# Mutational analysis of a minibinder against an S23 ribosomal protein

The target is an S23 ribosomal protein from Coriobacteriia, possibly a single domain of it.

Target sequence: MRTVAVDWIYMSGVLARNRTLSQFEFYRNAIAIRVEVNRLMAKDKVCPKAFRLLNGVPTVETARSIVYNINRADHFYPNTSANVIERRKYITLAIADCDQLLQDMQCLIAMDVTSNVNVFERVTLMIDREIELLKGYRKSVKLTGAQTPEQRLAALEEEIERLRSV

Starting 66-residue minibinder: MSEEEEDARDARRDELFDRLMRLFMSIDNPESIELFEEYFERVERIMGNDLDELEAIVDEFERSVQ

The predicted pose of the binder on its target:
């Protein structure tokens, strides 16, 4: 019961560096959301053909964007303060995608085109869990490694020199 | 198409997506995740409308990861 949730705690340390995204619950859950959204948008009773282009497709694209932003965050290894900021930024954008996905489905409900709104219950729970996981991931992003004071000083001096270069 | 035929298609689609999800959840390496994404792009292009093609994609992915 605790294995997957505990694993994301290690993402901020050196040991987390040796793990692939494919092992983390927030990544796998984002892909699972994408699969579920695709299943739902394929059903005429959820998104009628007349709404497919302007509502169905953008909804699928929003779900895809969650995964896109997680992959972007992963490319910013947190060994500098600038990269910590960038990684946290893309995690925040993935959270924003989750919020937008909820709004995309609310739009379908508001247009009264979905015959049974209970079909969104499962994916809504998945999205709520994803937001929780991503907030935890964002909080865990720190400068890499257990650093001695000397290592911290060296990292700060490197950052200052980088900012001084024009 | 009758309501019963539409319900039968939806049930088949749900079963194929459930298979795809189970296959995805069994993957634990990055190469197989990249392979899944390639197959899933094909799934997206048909939007779950051609269930014979959907089944073929899922079968092909299953063989690729076994």
């Amino acid at each position: 019961m605790r294995t997957v949730a505990v694993d994301w705690i290690y993402m901020s340390g050196v040991l987390a560096r040796n793990r692939t995204l494919s092992q983390f619950e927030f990544y796998r859950n984002a892909i699972a959301i994408r699969v579920e959204v695709n299943r739902l948008m394929a059903k005429d009773k959820v998104c009628p053909k007349a709404f497919r282009l302007l509502n169905g497709v953008p909804t699928v694209e929003t779900a895809r964007s969650i995964v896109y932003n997680i992959n972007r965050a992963d490319h910013f290894y947190p060994n500098t303060s600038a990269n910590v900021i960038e990684r946290r930024k893309y995690i925040t954008l993935a959270i924003a995608d989750c919020d937008q996905l909820l709004q995309d489905m609310q739009c379908l409900i508001a247009m009264d085109v979905t015959s049974n709104v209970n079909v969104f219950e499962r994916v809504t729970l998945m999205i709520d869990r994803e937001i929780e996981l991503l907030k935890g991931y964002r909080k865990s992003v720190k400068l890499t490694g257990a650093q001695t004071p000397e290592q911290r000083l060296a990292a700060l001096e490197e950052e200052i020199e980088r900012l001084r270069s024009v | 198409m009758s309501e019963e035929e539409e319900d039968a298609r939806d049930a088949r689609r749900d079963e194929l997506f459930d298979r795809l999800m189970r296959l995805f959840m069994s993957i634990d390496n990055p190469e197989s995740i990249e392979l899944f994404e390639e197959y899933f792009e094909r799934v997206e292009r048909i939007m779950g409308n051609d269930l014979d093609e959907l089944e073929a994609i899922v079968d092909e992915f299953e063989r690729s990861v076994q």

The site is mostly helical. Target Tyr27, Ile31, Ala32 and Val35 offer a hydrophobic surface, bordered by the positive charges of Arg28, Arg34, Arg39, Lys43 and Arg64. The binder lays its first two helices across it. All structures here, and all gains, losses and neutral effects, are computed estimates rather than measurements. Each round mutates the working design, the highest-ranked sequence so far, and is compared with it.

## 1. Phe17→Met

Phe17→Met, in the binder's first helix, is predicted to destabilize the complex. The phenyl ring lies against target Val35, Asn38 and Arg39, whereas methionine reaches only Val35. A narrow, flexible chain probably covers this patch less well, and Phe17 stays.

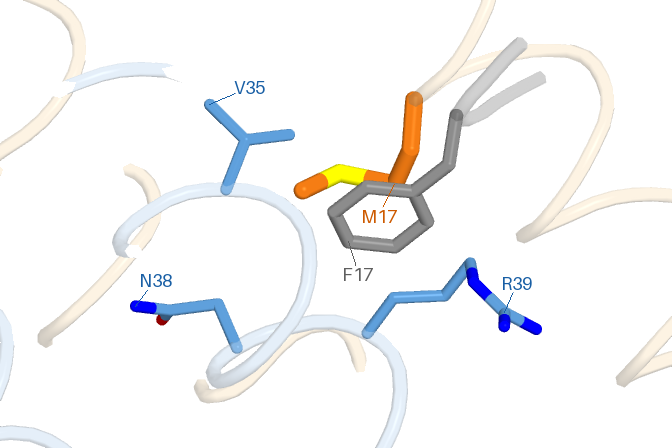
Phe17→Met beside target Val35, Asn38 and Arg39, with the old side chain gray, the new one orange and target residues blue. The close-ups each come from a single predicted structure, whose polar contacts are dashed; the text goes by what most predictions agree on, which may be fewer bonds.

## 2. Glu41→Leu and Glu44→Asn

With Glu41→Leu and Glu44→Asn in the second helix, the design ranks far lower. Binder Glu41 forms a salt bridge with target Arg64, and Glu44 with target Arg34 and Arg64. The mutant has no reliable placement, plausibly because neutral side chains leave these arginines uncompensated.

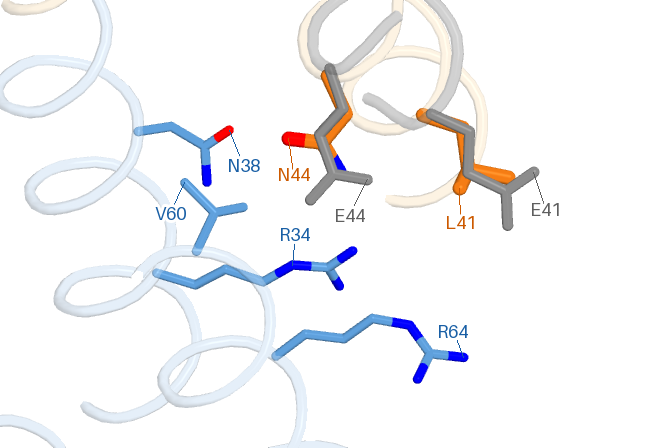
Glu41→Leu and Glu44→Asn near target Arg34, Asn38, Val60 and Arg64.

## 3. Glu37→Asn

Glu37→Asn is predicted to be advantageous. The shorter, neutral amide keeps the hydrogen bond to target Tyr27. Elsewhere, binder Glu41 gains a salt bridge to target Arg34, which may outweigh the lost backbone hydrogen bond between binder Met25 and target Arg28. Asn37 enters the working design.

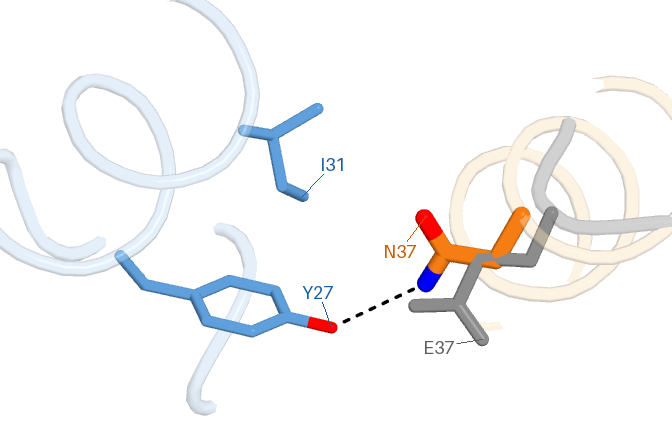
Glu37→Asn with target Tyr27 and Ile31.

## 4. Glu6→Tyr and Asp14→Asn

The predicted effect of Glu6→Tyr with Asp14→Asn is strongly negative, and no dependable binding mode emerges. Binder Glu6 only grazes target Lys45, but Asp14 pairs with target Arg39 and Lys43. Losing that charge is the likelier cause, although the mutations are not separated.

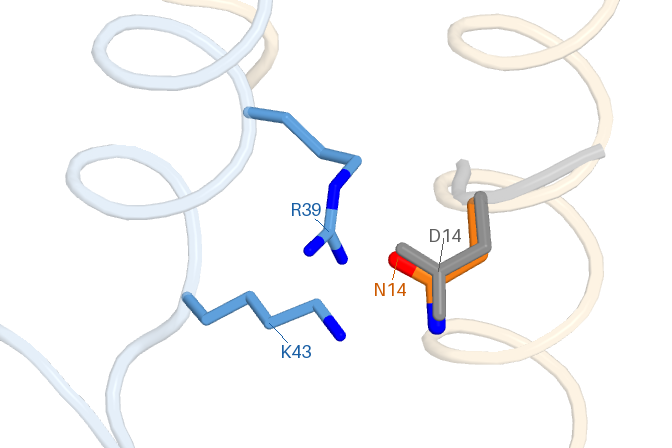
Asp14→Asn, overlaid on the earlier pose, with target Arg39 and Lys43.

## 5. Phe24→Gln and Glu44→Leu

Combining Phe24→Gln and Glu44→Leu is predicted to be highly damaging. Polar glutamine replaces a ring resting on target Arg28 and Ile31, while leucine cannot form salt bridges with target Arg34 and Arg64. Either change could explain why the binder's position becomes uncertain.

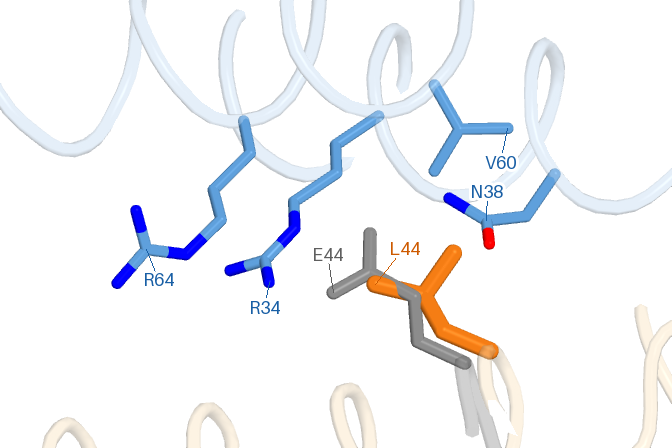
Glu44→Leu among target Arg34, Asn38, Val60 and Arg64.

## 6. Phe24→Leu and Ile33→Leu

Together, Phe24→Leu and Ile33→Leu are predicted to stabilize the complex. In a shifted pose, binder Leu24 loses the backbone hydrogen bond to target Arg28 but packs against Arg28, Ile31 and now Ala32. Binder Leu33 keeps target Tyr27 and exchanges Ser22 for Arg28. Binder Asn37 releases Tyr27, and Glu44 releases target Arg64.

Better nonpolar fit may compensate, as binder Met25 and Pro30 also settle against target Arg28 and Phe24, respectively. Both leucines are carried forward, with their separate contributions unknown.

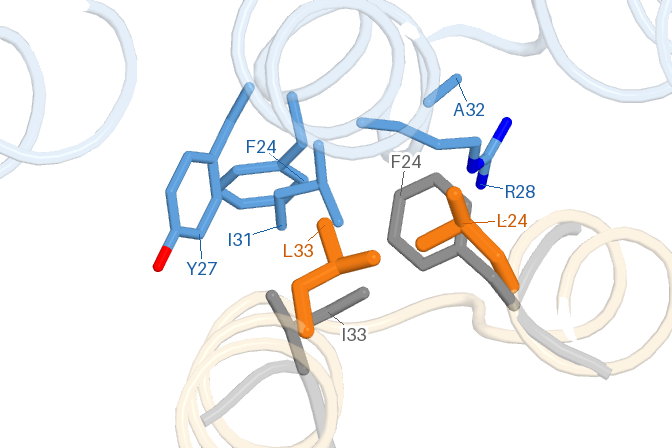
Phe24→Leu and Ile33→Leu in the new pose, with target Phe24, Tyr27, Arg28, Ile31 and Ala32.

## 7. Leu24→Met and Ile27→Tyr

The variant carrying Leu24→Met and Ile27→Tyr ranks much worse. Methionine retains only target Ile31, giving up Arg28 and Ala32. In the binder's loop, Tyr27 makes no lasting contact where isoleucine had a backbone hydrogen bond to target Arg28. The pose shifts, apparently loosening the hold on that arginine.

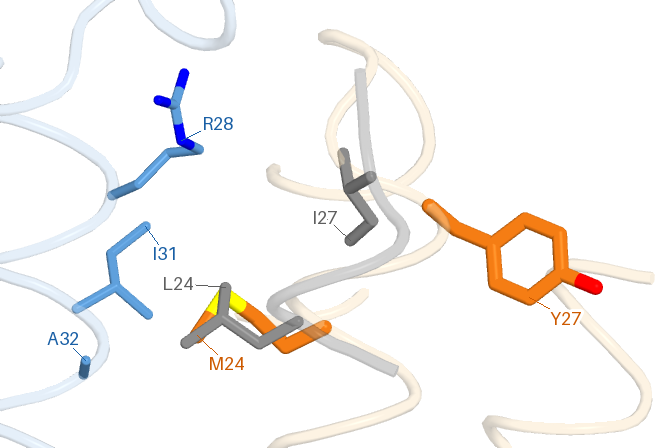
Leu24→Met and Ile27→Tyr near target Arg28, Ile31 and Ala32.

## 8. Glu34→Ile

Glu34→Ile is predicted to be tolerated, without benefit. Either side chain merely brushes target Tyr27, so its chemistry probably matters little to the interface. The working design keeps glutamate.

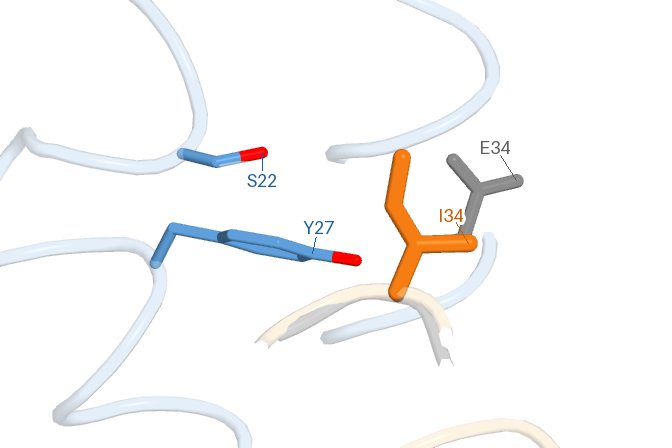
Glu34→Ile near target Ser22 and Tyr27.

## 9. Asp10→Gln and Asn37→Asp

Asp10→Gln with Asn37→Asp is predicted to destabilize the complex severely. Binder residue 10 loses its contact with target Lys43. Asn37, which by now rests on target Ile31 and hydrogen-bonds to Arg34, gives way to an aspartate paired with target Arg88 and Arg138 in a different pose. New salt bridges seem a poor substitute for the original fit.

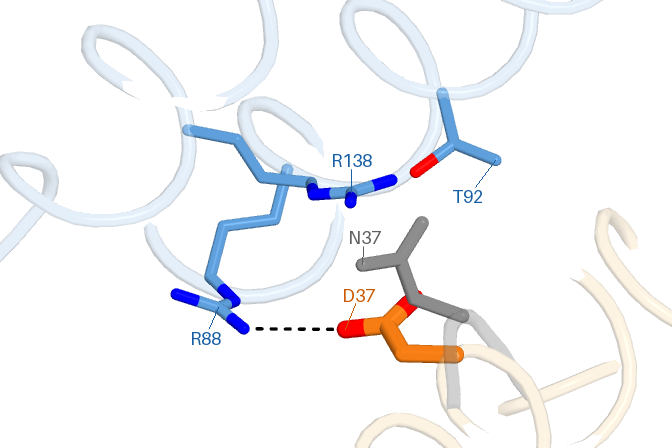
Asn37→Asp in the new pose, with target Arg88, Thr92 and Arg138.

## 10. Leu33→Phe

Leu33→Phe leaves the ranking essentially unchanged. The larger ring adds target Ser22 and Ile31 to its contacts with Tyr27 and Arg28. However, the pose shifts, and binder Asn37 trades target Ile31 and Arg34 for Tyr27. Gains and losses may cancel, and leucine is retained.

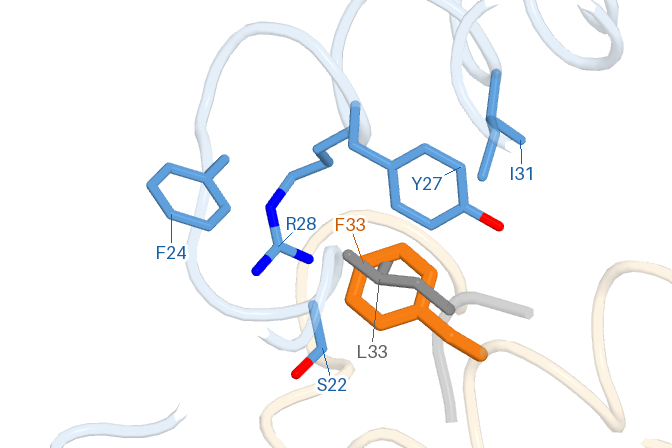
Leu33→Phe with target Ser22, Phe24, Tyr27, Arg28 and Ile31.

## 11. Phe36→Met and Asn37→Phe

For Phe36→Met and Asn37→Phe, the predicted effect is negative and large. Methionine keeps target Ile31 but loses Val35. The new phenylalanine reaches target Val67, yet its ring cannot reproduce the amide's hydrogen bonding to Arg34. Both losses may contribute.

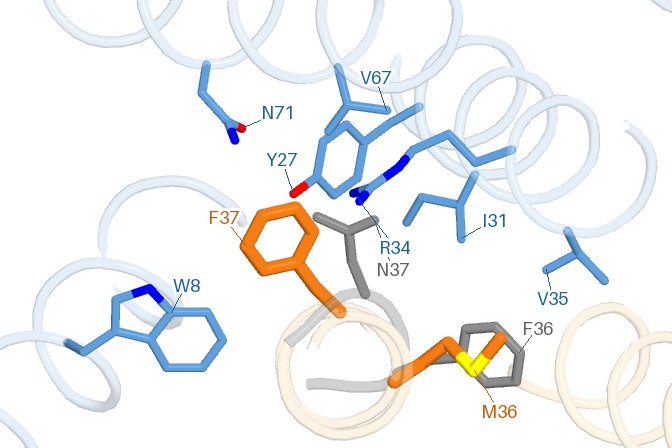
Phe36→Met and Asn37→Phe in the new pose, with target Ile31, Arg34, Val35 and Val67.

## 12. Asp18→Phe and Leu24→Met

Introducing Asp18→Phe and Leu24→Met ranks far lower and leaves the binding mode unresolved. Binder Asp18 has no persistent target partner, whereas Leu24 fits against target Arg28, Ile31 and Ala32. As in round 7, methionine may fill that space poorly, but it is again accompanied by another mutation.

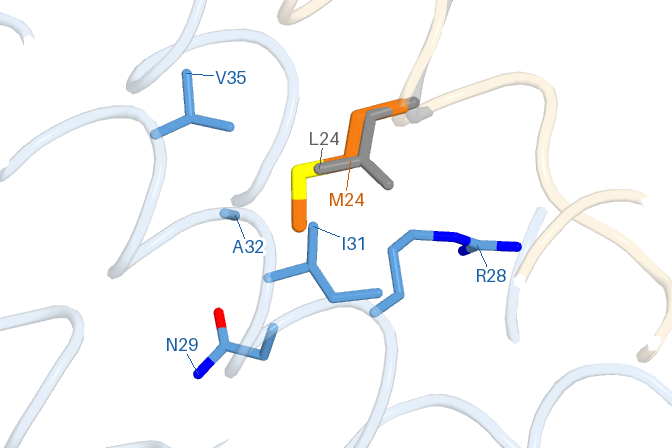
Leu24→Met, overlaid on the earlier pose, with target Arg28, Ile31 and Ala32.

## 13. Asp7→Gly

The predicted effect of Asp7→Gly is neutral. Glycine removes a salt bridge to target Lys45, and binder Glu3 and Glu6 also lose touch with that lysine. These peripheral contacts, probably exposed to water, appear to contribute little. The mutation is not adopted.

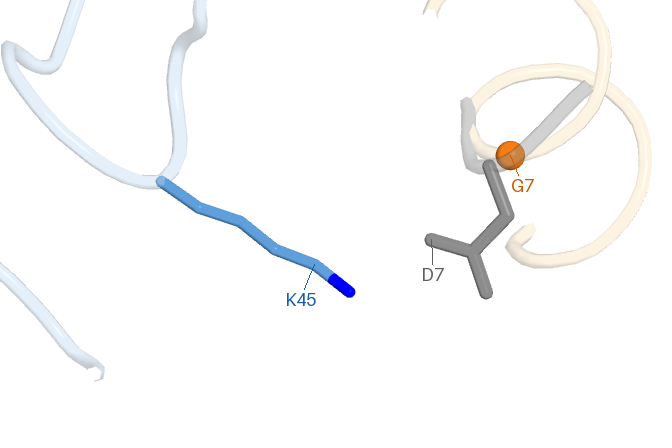
Asp7→Gly beside target Lys45.

## 14. Asp14→Tyr

Asp14→Tyr is predicted to be very damaging. A bulky, neutral ring replaces the carboxylate that pairs with target Arg39 and Lys43, and the binder can no longer be placed with confidence. This single mutation shows that the position matters, and round 4 suggests that charge, not only size, is involved.

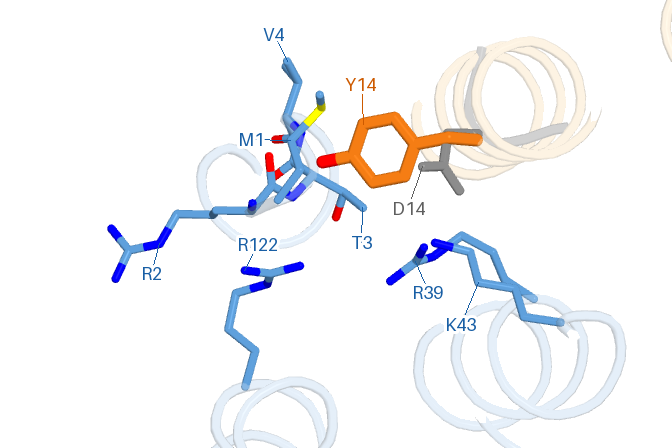
Asp14→Tyr, overlaid on the earlier pose, with target Arg39, Lys43 and Arg122.

## 15. Arg13→Tyr and Met47→Pro

With Arg13→Tyr and Met47→Pro, the design ranks far worse. Tyrosine keeps target Ala42 and adds Arg39, but proline, in the loop after the second helix, loses methionine's contact with target Val60. The pose shifts, pulling binder Met25 and Pro30 off the target. The added bulk or the stiffer loop could be responsible.

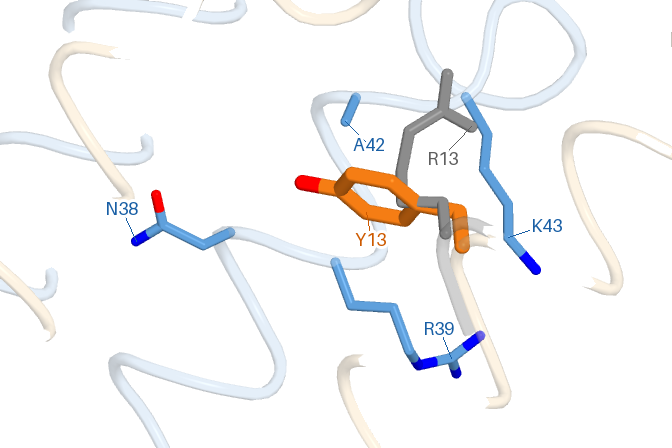
Arg13→Tyr with target Asn38, Arg39, Ala42 and Lys43.

## 16. Arg13→Lys

Arg13→Lys ranks level with the working design. Lysine hydrogen-bonds to the backbone of target Ala42 instead of packing against it, while binder Phe17 slips off target Val35. Either long, basic side chain seems adequate, and arginine remains.

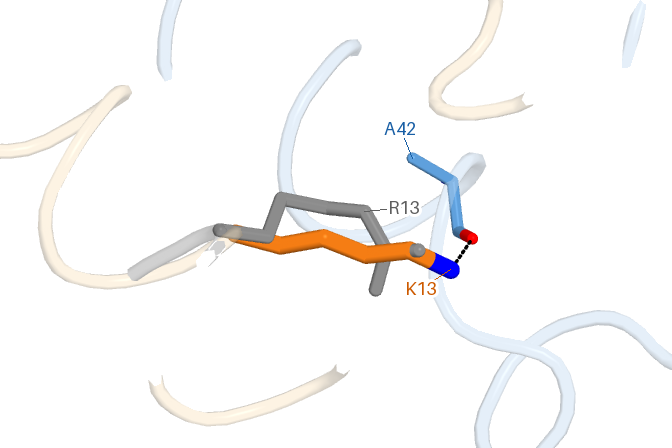
Arg13→Lys in the new pose, beside target Ala42.

## 17. Glu34→Arg and Glu41→Asp

The pair Glu34→Arg and Glu41→Asp ranks higher. Binder residue 34 still only skims target Tyr27, and Asp41 preserves the salt bridges to target Arg34 and Arg64. Binder Asn37 gains target Val67, hinting that the shorter acid lets the helix sit closer, though the contacts do not clearly explain the improvement. Both mutations join the working design.

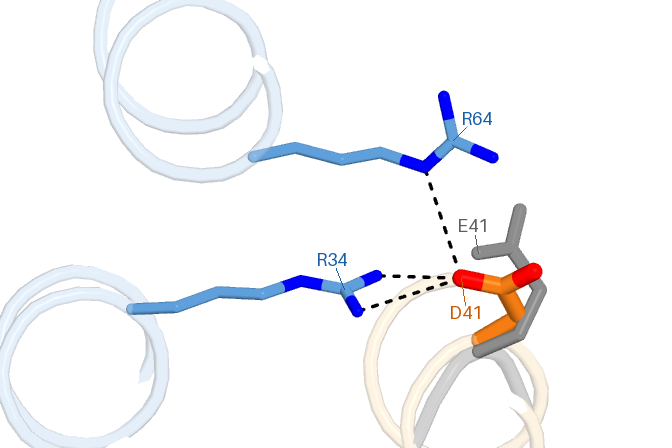
Glu41→Asp with target Arg34 and Arg64.

## 18. Pro30→Tyr and Glu44→Leu

Pro30→Tyr with Glu44→Leu is predicted to destabilize the complex. Tyrosine extends proline's contact with target Phe24 to Tyr27 and Asp74. Leucine still touches target Asn38, but loses the hydrogen bond to it, the salt bridge to Arg34 and the packing against Val60. These losses probably outweigh the added aromatic surface, and the pair is discarded.

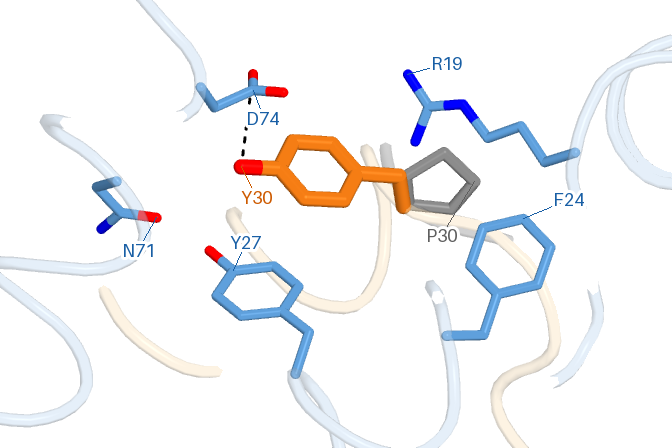
Pro30→Tyr in the new pose, with target Phe24, Tyr27 and Asp74.

## The resulting design and the target's preferences

The best design is that of round 17, carrying Phe24→Leu, Ile33→Leu, Glu34→Arg, Glu37→Asn and Glu41→Asp. It ranks far above the starting binder, and its interface is predicted with confidence.

Final sequence: MSEEEEDARDARRDELFDRLMRLLMSIDNPESLRLFNEYFDRVERIMGNDLDELEAIVDEFERSVQ

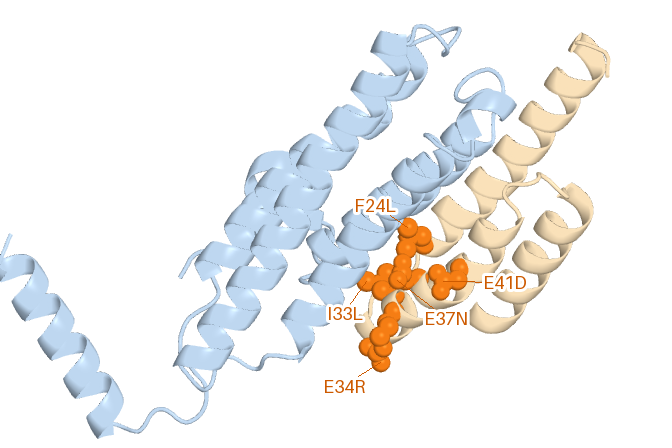
The final complex, with the target pale blue, the binder pale orange and side chains that differ from the start as orange spheres.

The predictions favor a hydrophobic center on the binder: phenylalanines at 17, 36 and 40 around target Val35, Met21 and Leu24 by target Ala32, and leucine or phenylalanine at 33 against target Tyr27 and Arg28. At binder position 37 they favor asparagine, a small amide that hydrogen-bonds to target Arg34.

Acids flank this center, with binder Asp14 facing target Arg39 and Lys43, Asp41 facing Arg34 and Arg64, and Glu44 facing Arg34. Every variant that neutralizes one of these ranks lower, although only position 14 is tested alone. Binder positions 7 and 34 appear permissive, and 13 accepts lysine.

The models argue against removing those acids, against methionine at 17 and, less certainly, at 24 or 36, and against gaining new contacts at the cost of the established fit.